# Side-chain swaps in a minibinder against a rhodanese domain protein

The binder covered a surface of a Verrucomicrobiota rhodanese domain protein where a loop lay beside a helix. The loop offered neighboring phenylalanines and aspartates, while the helix offered a leucine among basic side chains and glutamines. No binder described here was made or assayed; all structures and outcomes were computed.

Target sequence: MMGSLAGSFVALRRAAAQYGCMIRYAALFVLFALSTAPFASAADPAPAAAAATFAAPKNISVDDADKLLKSNPKIVVIDVRTTDEFKAGHIPGAKNIDFFSDDFAKQLGALDKSQTYLVHCAAGGRSGKACKLIEQQQLLPSVYHLNEGFKAWEKAGKPVEK

Starting binder, 92 residues: DPQAELNEALTDELEPYEAQVRAGESSPELLAGLEGLLARFRELRAEVRRRLYAGGDGDVDYDEMVRVMLLNQAVYENIQEAELFIAIARSQ

Binder helix 2 laid L52 and Y53 against target F100 and paired R45 and R49 with target D102. The turn at binder positions 55–58 held target R126 and K129. From binder helix 3, V66, M69 and L70 gathered around target L133. Each step below altered the running best, which was initially this design.

## Step 1: L52H+R67M

The predicted effect of L52H+R67M was a large decrease in binding. Binder L52 had rested on target F100, whereas R67 had no lasting partner. The variant could not be placed reliably on the target. Polar histidine may have suited the phenyl ring less than leucine did, but neither swap was tried alone. Both were dropped.

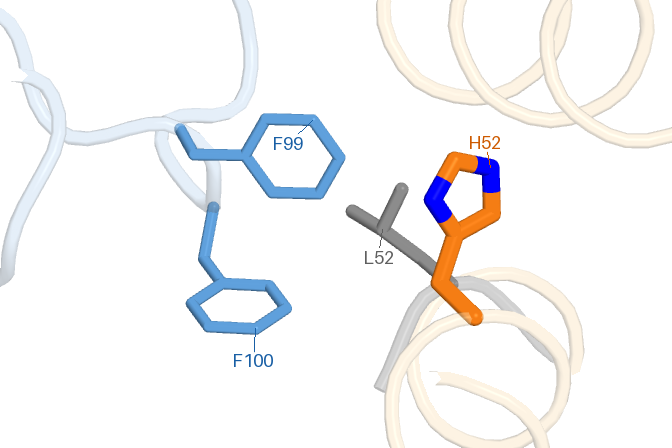
L52H near target F99 and F100, overlaid on the earlier pose, with the old side chain gray, the new one orange and target residues blue. Each close-up shows one of several predicted models, with close polar atoms joined by dashes; the text counts only contacts that most of the models share.

## Step 2: A4H+L70F

With A4H+L70F, the modelled binder appeared to bind much less tightly, and the starting design stayed. Binder A4 had made no stable contact, while L70 had fitted against target L133 and Q137. A rigid ring might have crowded that spot, although no trustworthy pose emerged to show it.

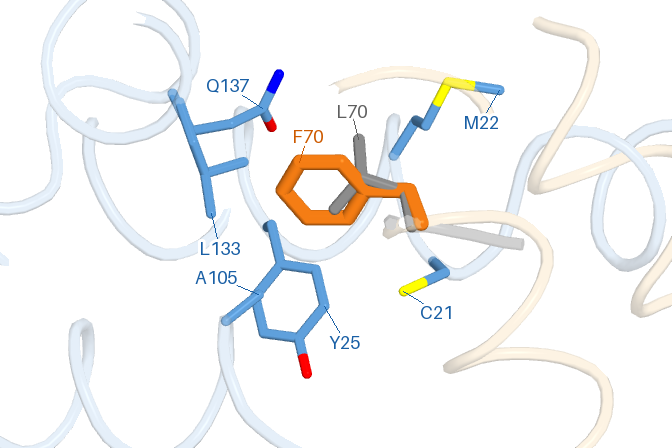
L70F overlaid on the earlier pose, near target A105, L133 and Q137.

## Step 3: A89V

The computed verdict on A89V was a greatly improved binder, which became the running best. Neither alanine nor valine at this helix 3 position touched the target consistently, yet the binder adopted a different pose. Direct contacts did not explain the gain.

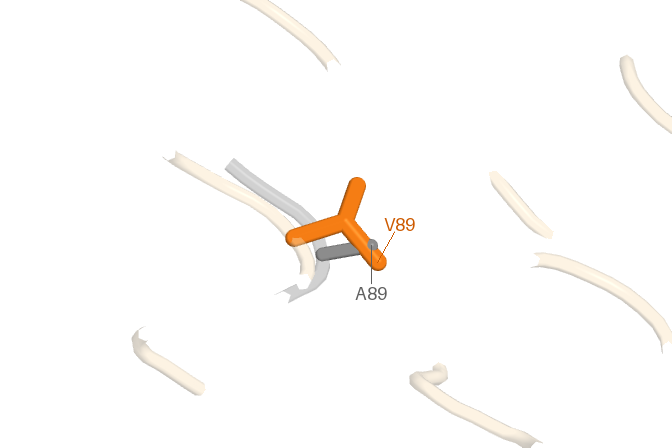
A89V in the new pose, with no target residue close enough to draw.

## Step 4: E18D

Versus the running best, E18D was predicted to be a far weaker binder and was discarded. Binder E18, in helix 1, had lacked a regular partner. The shorter aspartate formed a salt bridge with target R13 as the pose shifted, so an added charge pair was no guarantee of a better complex.

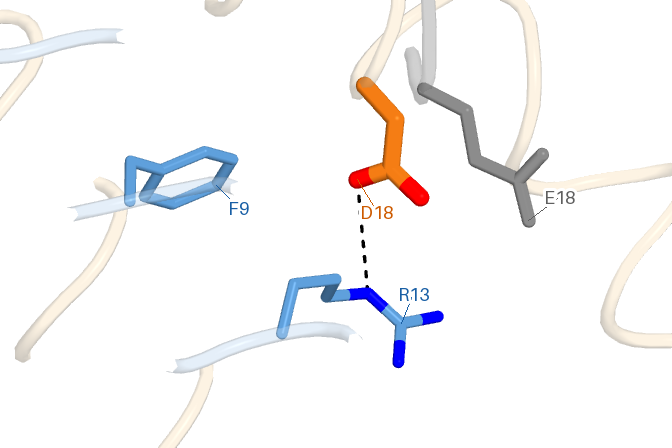
E18D with target F9 and R13.

## Step 5: A74S+E81H

For A74S+E81H, the predicted change in binding was an increase, and both swaps were carried forward. Binder E81 had leaned on target M22, but H81 had no steady contact, and position 74 had none before or after. Removing a charge from beside methionine may have helped, though the pose was different and the swaps were not separated.

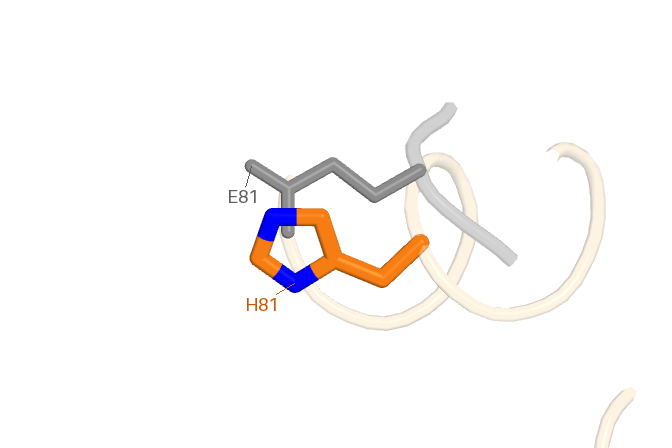
E81H in the new pose, with no target residue within drawing range.

## Step 6: L6F

With L6F, the binder appeared to hold the target less tightly in the model, so leucine stayed. Neither side chain at this helix 1 position engaged the target. As the pose moved, binder N72 gained a hydrogen bond to target D102 and binder M69 lost its packing against target K129, suggesting an indirect effect.

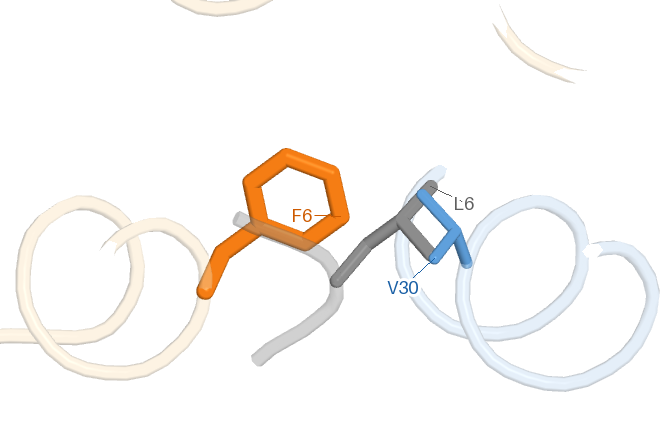
L6F with target V30.

## Step 7: G56A

G56A was computed to give a roughly equivalent binder, leaving the running best unchanged. At the end of binder helix 2, the glycine backbone had hydrogen-bonded to target K129 and the backbone of target R126. Alanine kept those bonds and added packing against target F99, F100 and R126. Binder Y76, however, slipped off target D103, perhaps offsetting the addition.

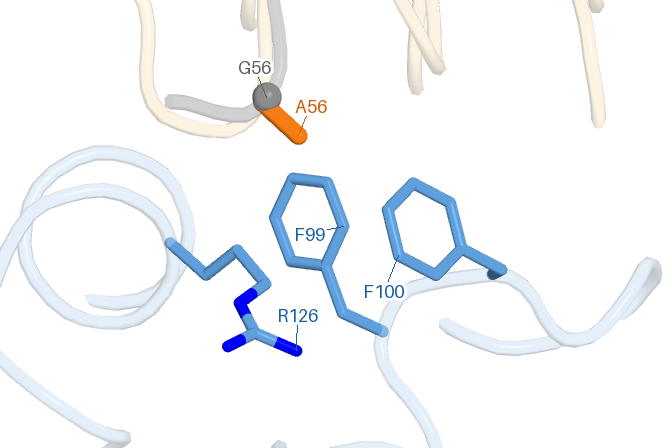
G56A with target F99, F100 and R126, the old binder overlaid on the new pose.

## Step 8: R45H+G56A

Against the running best, R45H+G56A was the stronger binder by prediction and took its place. Binder H45 hydrogen-bonded to target D102 where arginine had made a salt bridge, and binder A56 again met target F99 and F100. Binder N72 exchanged a hydrogen bond to the backbone of target D102 for one to its side chain, while binder M65 and Y76 lost contact with target F99 and D103, respectively.

Since G56A alone had changed little, R45H made the difference, at least alongside alanine. Binder R49 still paired with target D102, so a second arginine there may have been unnecessary.

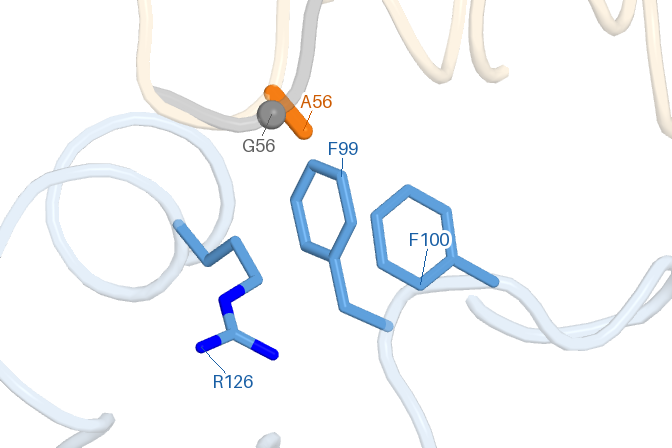
G56A beside target F99, F100 and R126.

## Step 9: R22H+G55E

R22H+G55E brought a decrease in computed binding and was set aside. Binder R22 had grazed target G3 and A6, which histidine did not. Binder G55 had made a backbone hydrogen bond to target K129, but glutamate only brushed that lysine despite its opposite charge. Binder A56 also lost its bond to the backbone of target R126. Glycine permits unusual backbone angles, which this turn may have needed.

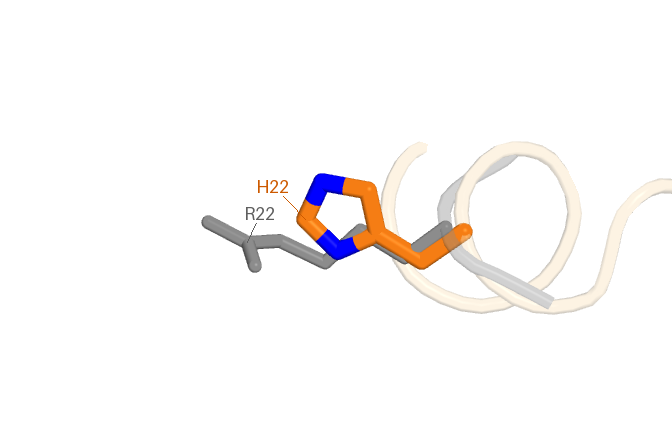
R22H, with no target residue near enough to show.

## Step 10: V66N+H81F

With V66N+H81F, the binder was expected to bind far less tightly, and neither swap was kept. Binder V66 had nestled against target K132, L133 and Q136. Asparagine packed only against L133, though it hydrogen-bonded to Q136. Binder F81 newly reached target F9, V10 and R13.

Elsewhere, binder M65 replaced L52 against target F99, and binder A56 and D57 lost their bonds to the backbone of target R126. Burying a polar amide in a nonpolar patch was a plausible cost.

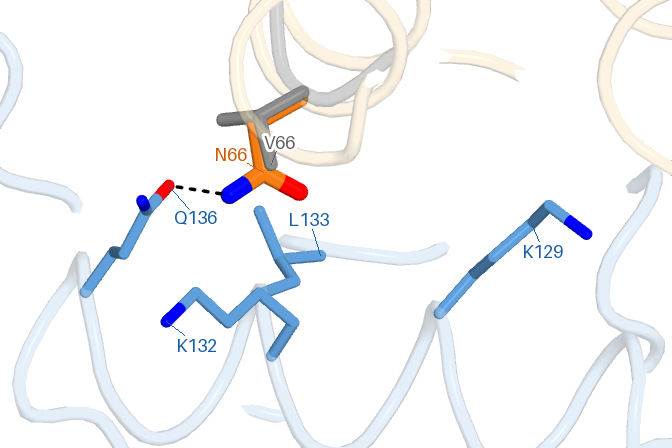
V66N among target K129, K132, L133 and Q136.

## Step 11: A56E+L84F

The prediction for A56E+L84F was a severely impaired binder, so the running best stood. In a different pose, binder E56 formed a salt bridge with target R126 and still touched F100, but gave up alanine's backbone hydrogen bonds and its contact with target F99. Binder position 84 had no steady partner either way. The turn may have lacked room for a long, charged side chain.

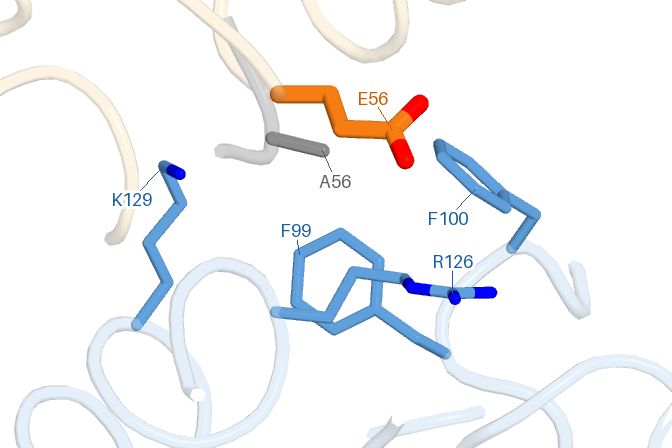
A56E with target F99, F100, R126 and K129.

## Step 12: A56T+L70F

Compared with the running best, A56T+L70F was modelled as much the weaker binder and was rejected. Binder T56 retained only the contact with target F100, while binder L52 left target F99 and binder D57 lost its packing and hydrogen bond with target R126. Binder F70 kept target Q137 but traded L133 for G20, C21, M22 and A105. Either branching at the turn or bulk in helix 3 could have been responsible.

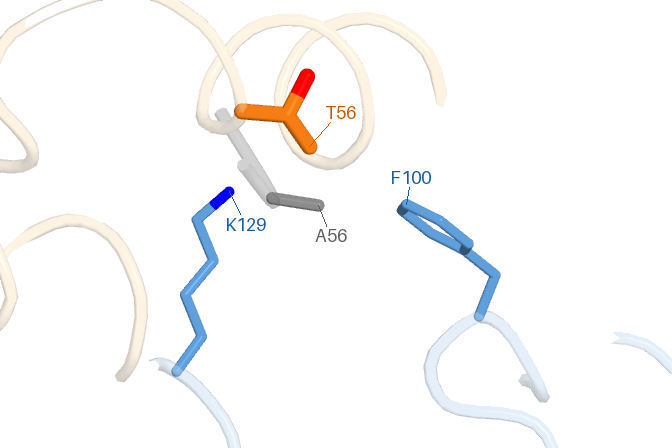
A56T with target F100 and K129.

## Step 13: E18M+A23V

Predicted binding showed essentially no change with E18M+A23V, and the pair was not adopted. Both helix 1 positions lacked persistent target contacts before and after, consistent with the small effect despite a shifted pose.

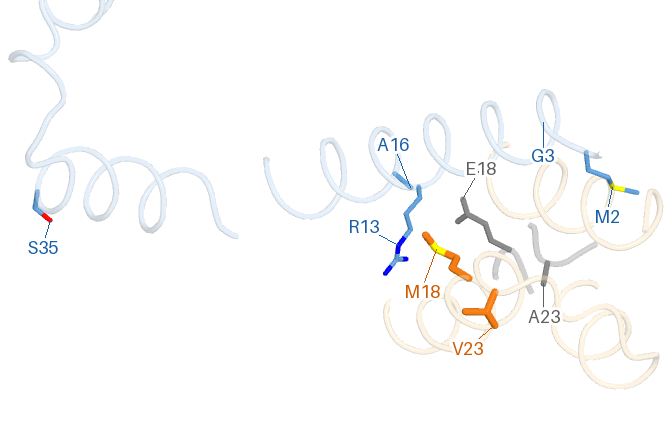
E18M+A23V with target M2, G3, R13, A16 and S35.

## Step 14: R22Q+L84A

With R22Q+L84A, the binder appeared to bind less tightly in the computed complex, and both swaps were dropped. Binder R22 had skimmed target G3 and A6, whereas glutamine skimmed only A6. Binder position 84 remained without a partner, and binder Q73 gained packing on target K106 as the pose shifted. These contacts offered no clear explanation.

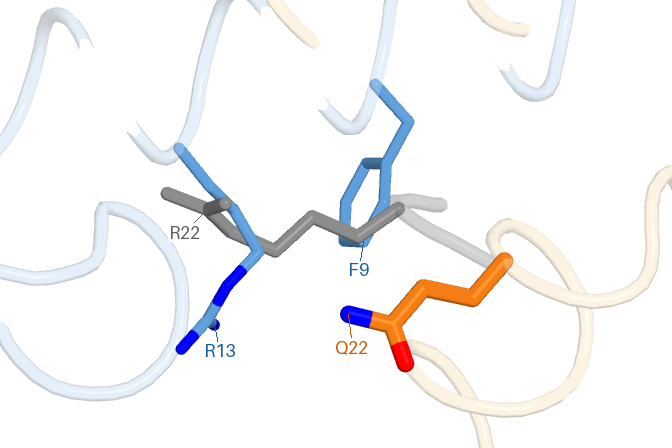
R22Q with target F9 and R13.

## Step 15: E18N+H81F

The modelled verdict on E18N+H81F was a comparable binder, and the running best was retained. The pose shifted, but neither position held the target steadily before or after. Tolerance of H81F here pointed to V66N as the likelier cause of the loss in step 10.

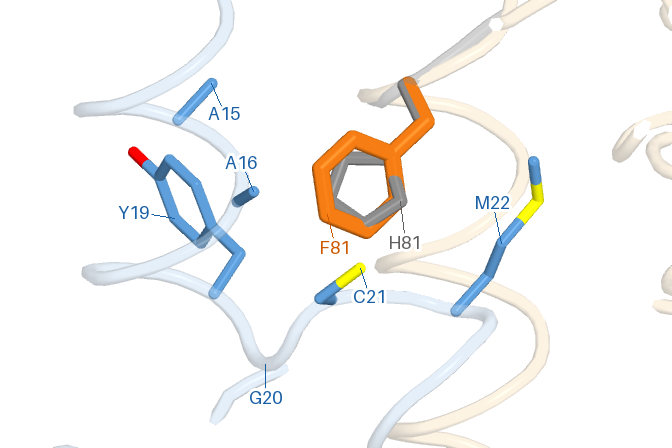
H81F near target Y19, G20, C21 and M22.

## Step 16: Y62W+V66A

Versus the running best, Y62W+V66A was predicted to be the weaker binder and was not kept. Binder W62 covered target G128, K129 and K132, as tyrosine had. Binder A66 reached target L133 but lost valine's contacts with K132 and Q136, and binder D57 stopped packing against target R126. Alanine probably underfilled the site, although tryptophan could also have contributed.

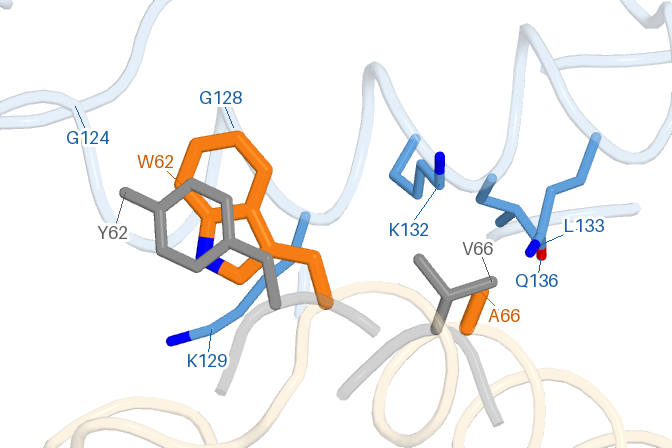
Y62W+V66A with target G128, K129, K132, L133 and Q136.

## The final design: R45H+G56A+A74S+E81H+A89V

The best design overall came from step 8 and was predicted to bind far better than the start, with a confidently modelled interface.

Final sequence: DPQAELNEALTDELEPYEAQVRAGESSPELLAGLEGLLARFRELHAEVRRRLYAGADGDVDYDEMVRVMLLNQSVYENIQHAELFIAIVRSQ

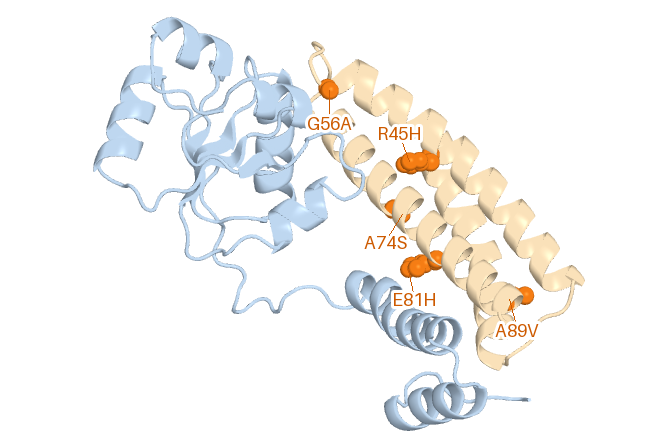
The final complex, with the target pale blue, the binder pale orange and side chains that differ from the start as orange spheres.

## What this target wants from a binder

The predictions favored nonpolar cover for two target patches: binder L52, Y53 and A56 over the F99–F100 pair, and binder V66, M69 and L70 around L133. Polar contacts bordered these patches, with binder H45, R49 and N72 meeting target D102, and binder D57 and D63 pairing with target R126 and K132, respectively. Positions outside the interface mattered too, as A89V showed.

At the binder's turn, the models preferred glycine at 55 and alanine or glycine at 56, which preserved backbone hydrogen bonds to the target. They disfavored variants with larger residues there, histidine at 52, a polar or smaller residue at 66, or phenylalanine at 70, although each of these swaps came paired with another. New salt bridges did not rescue the variants that gained them; the favored binder kept a compact turn and closely fitted nonpolar side chains.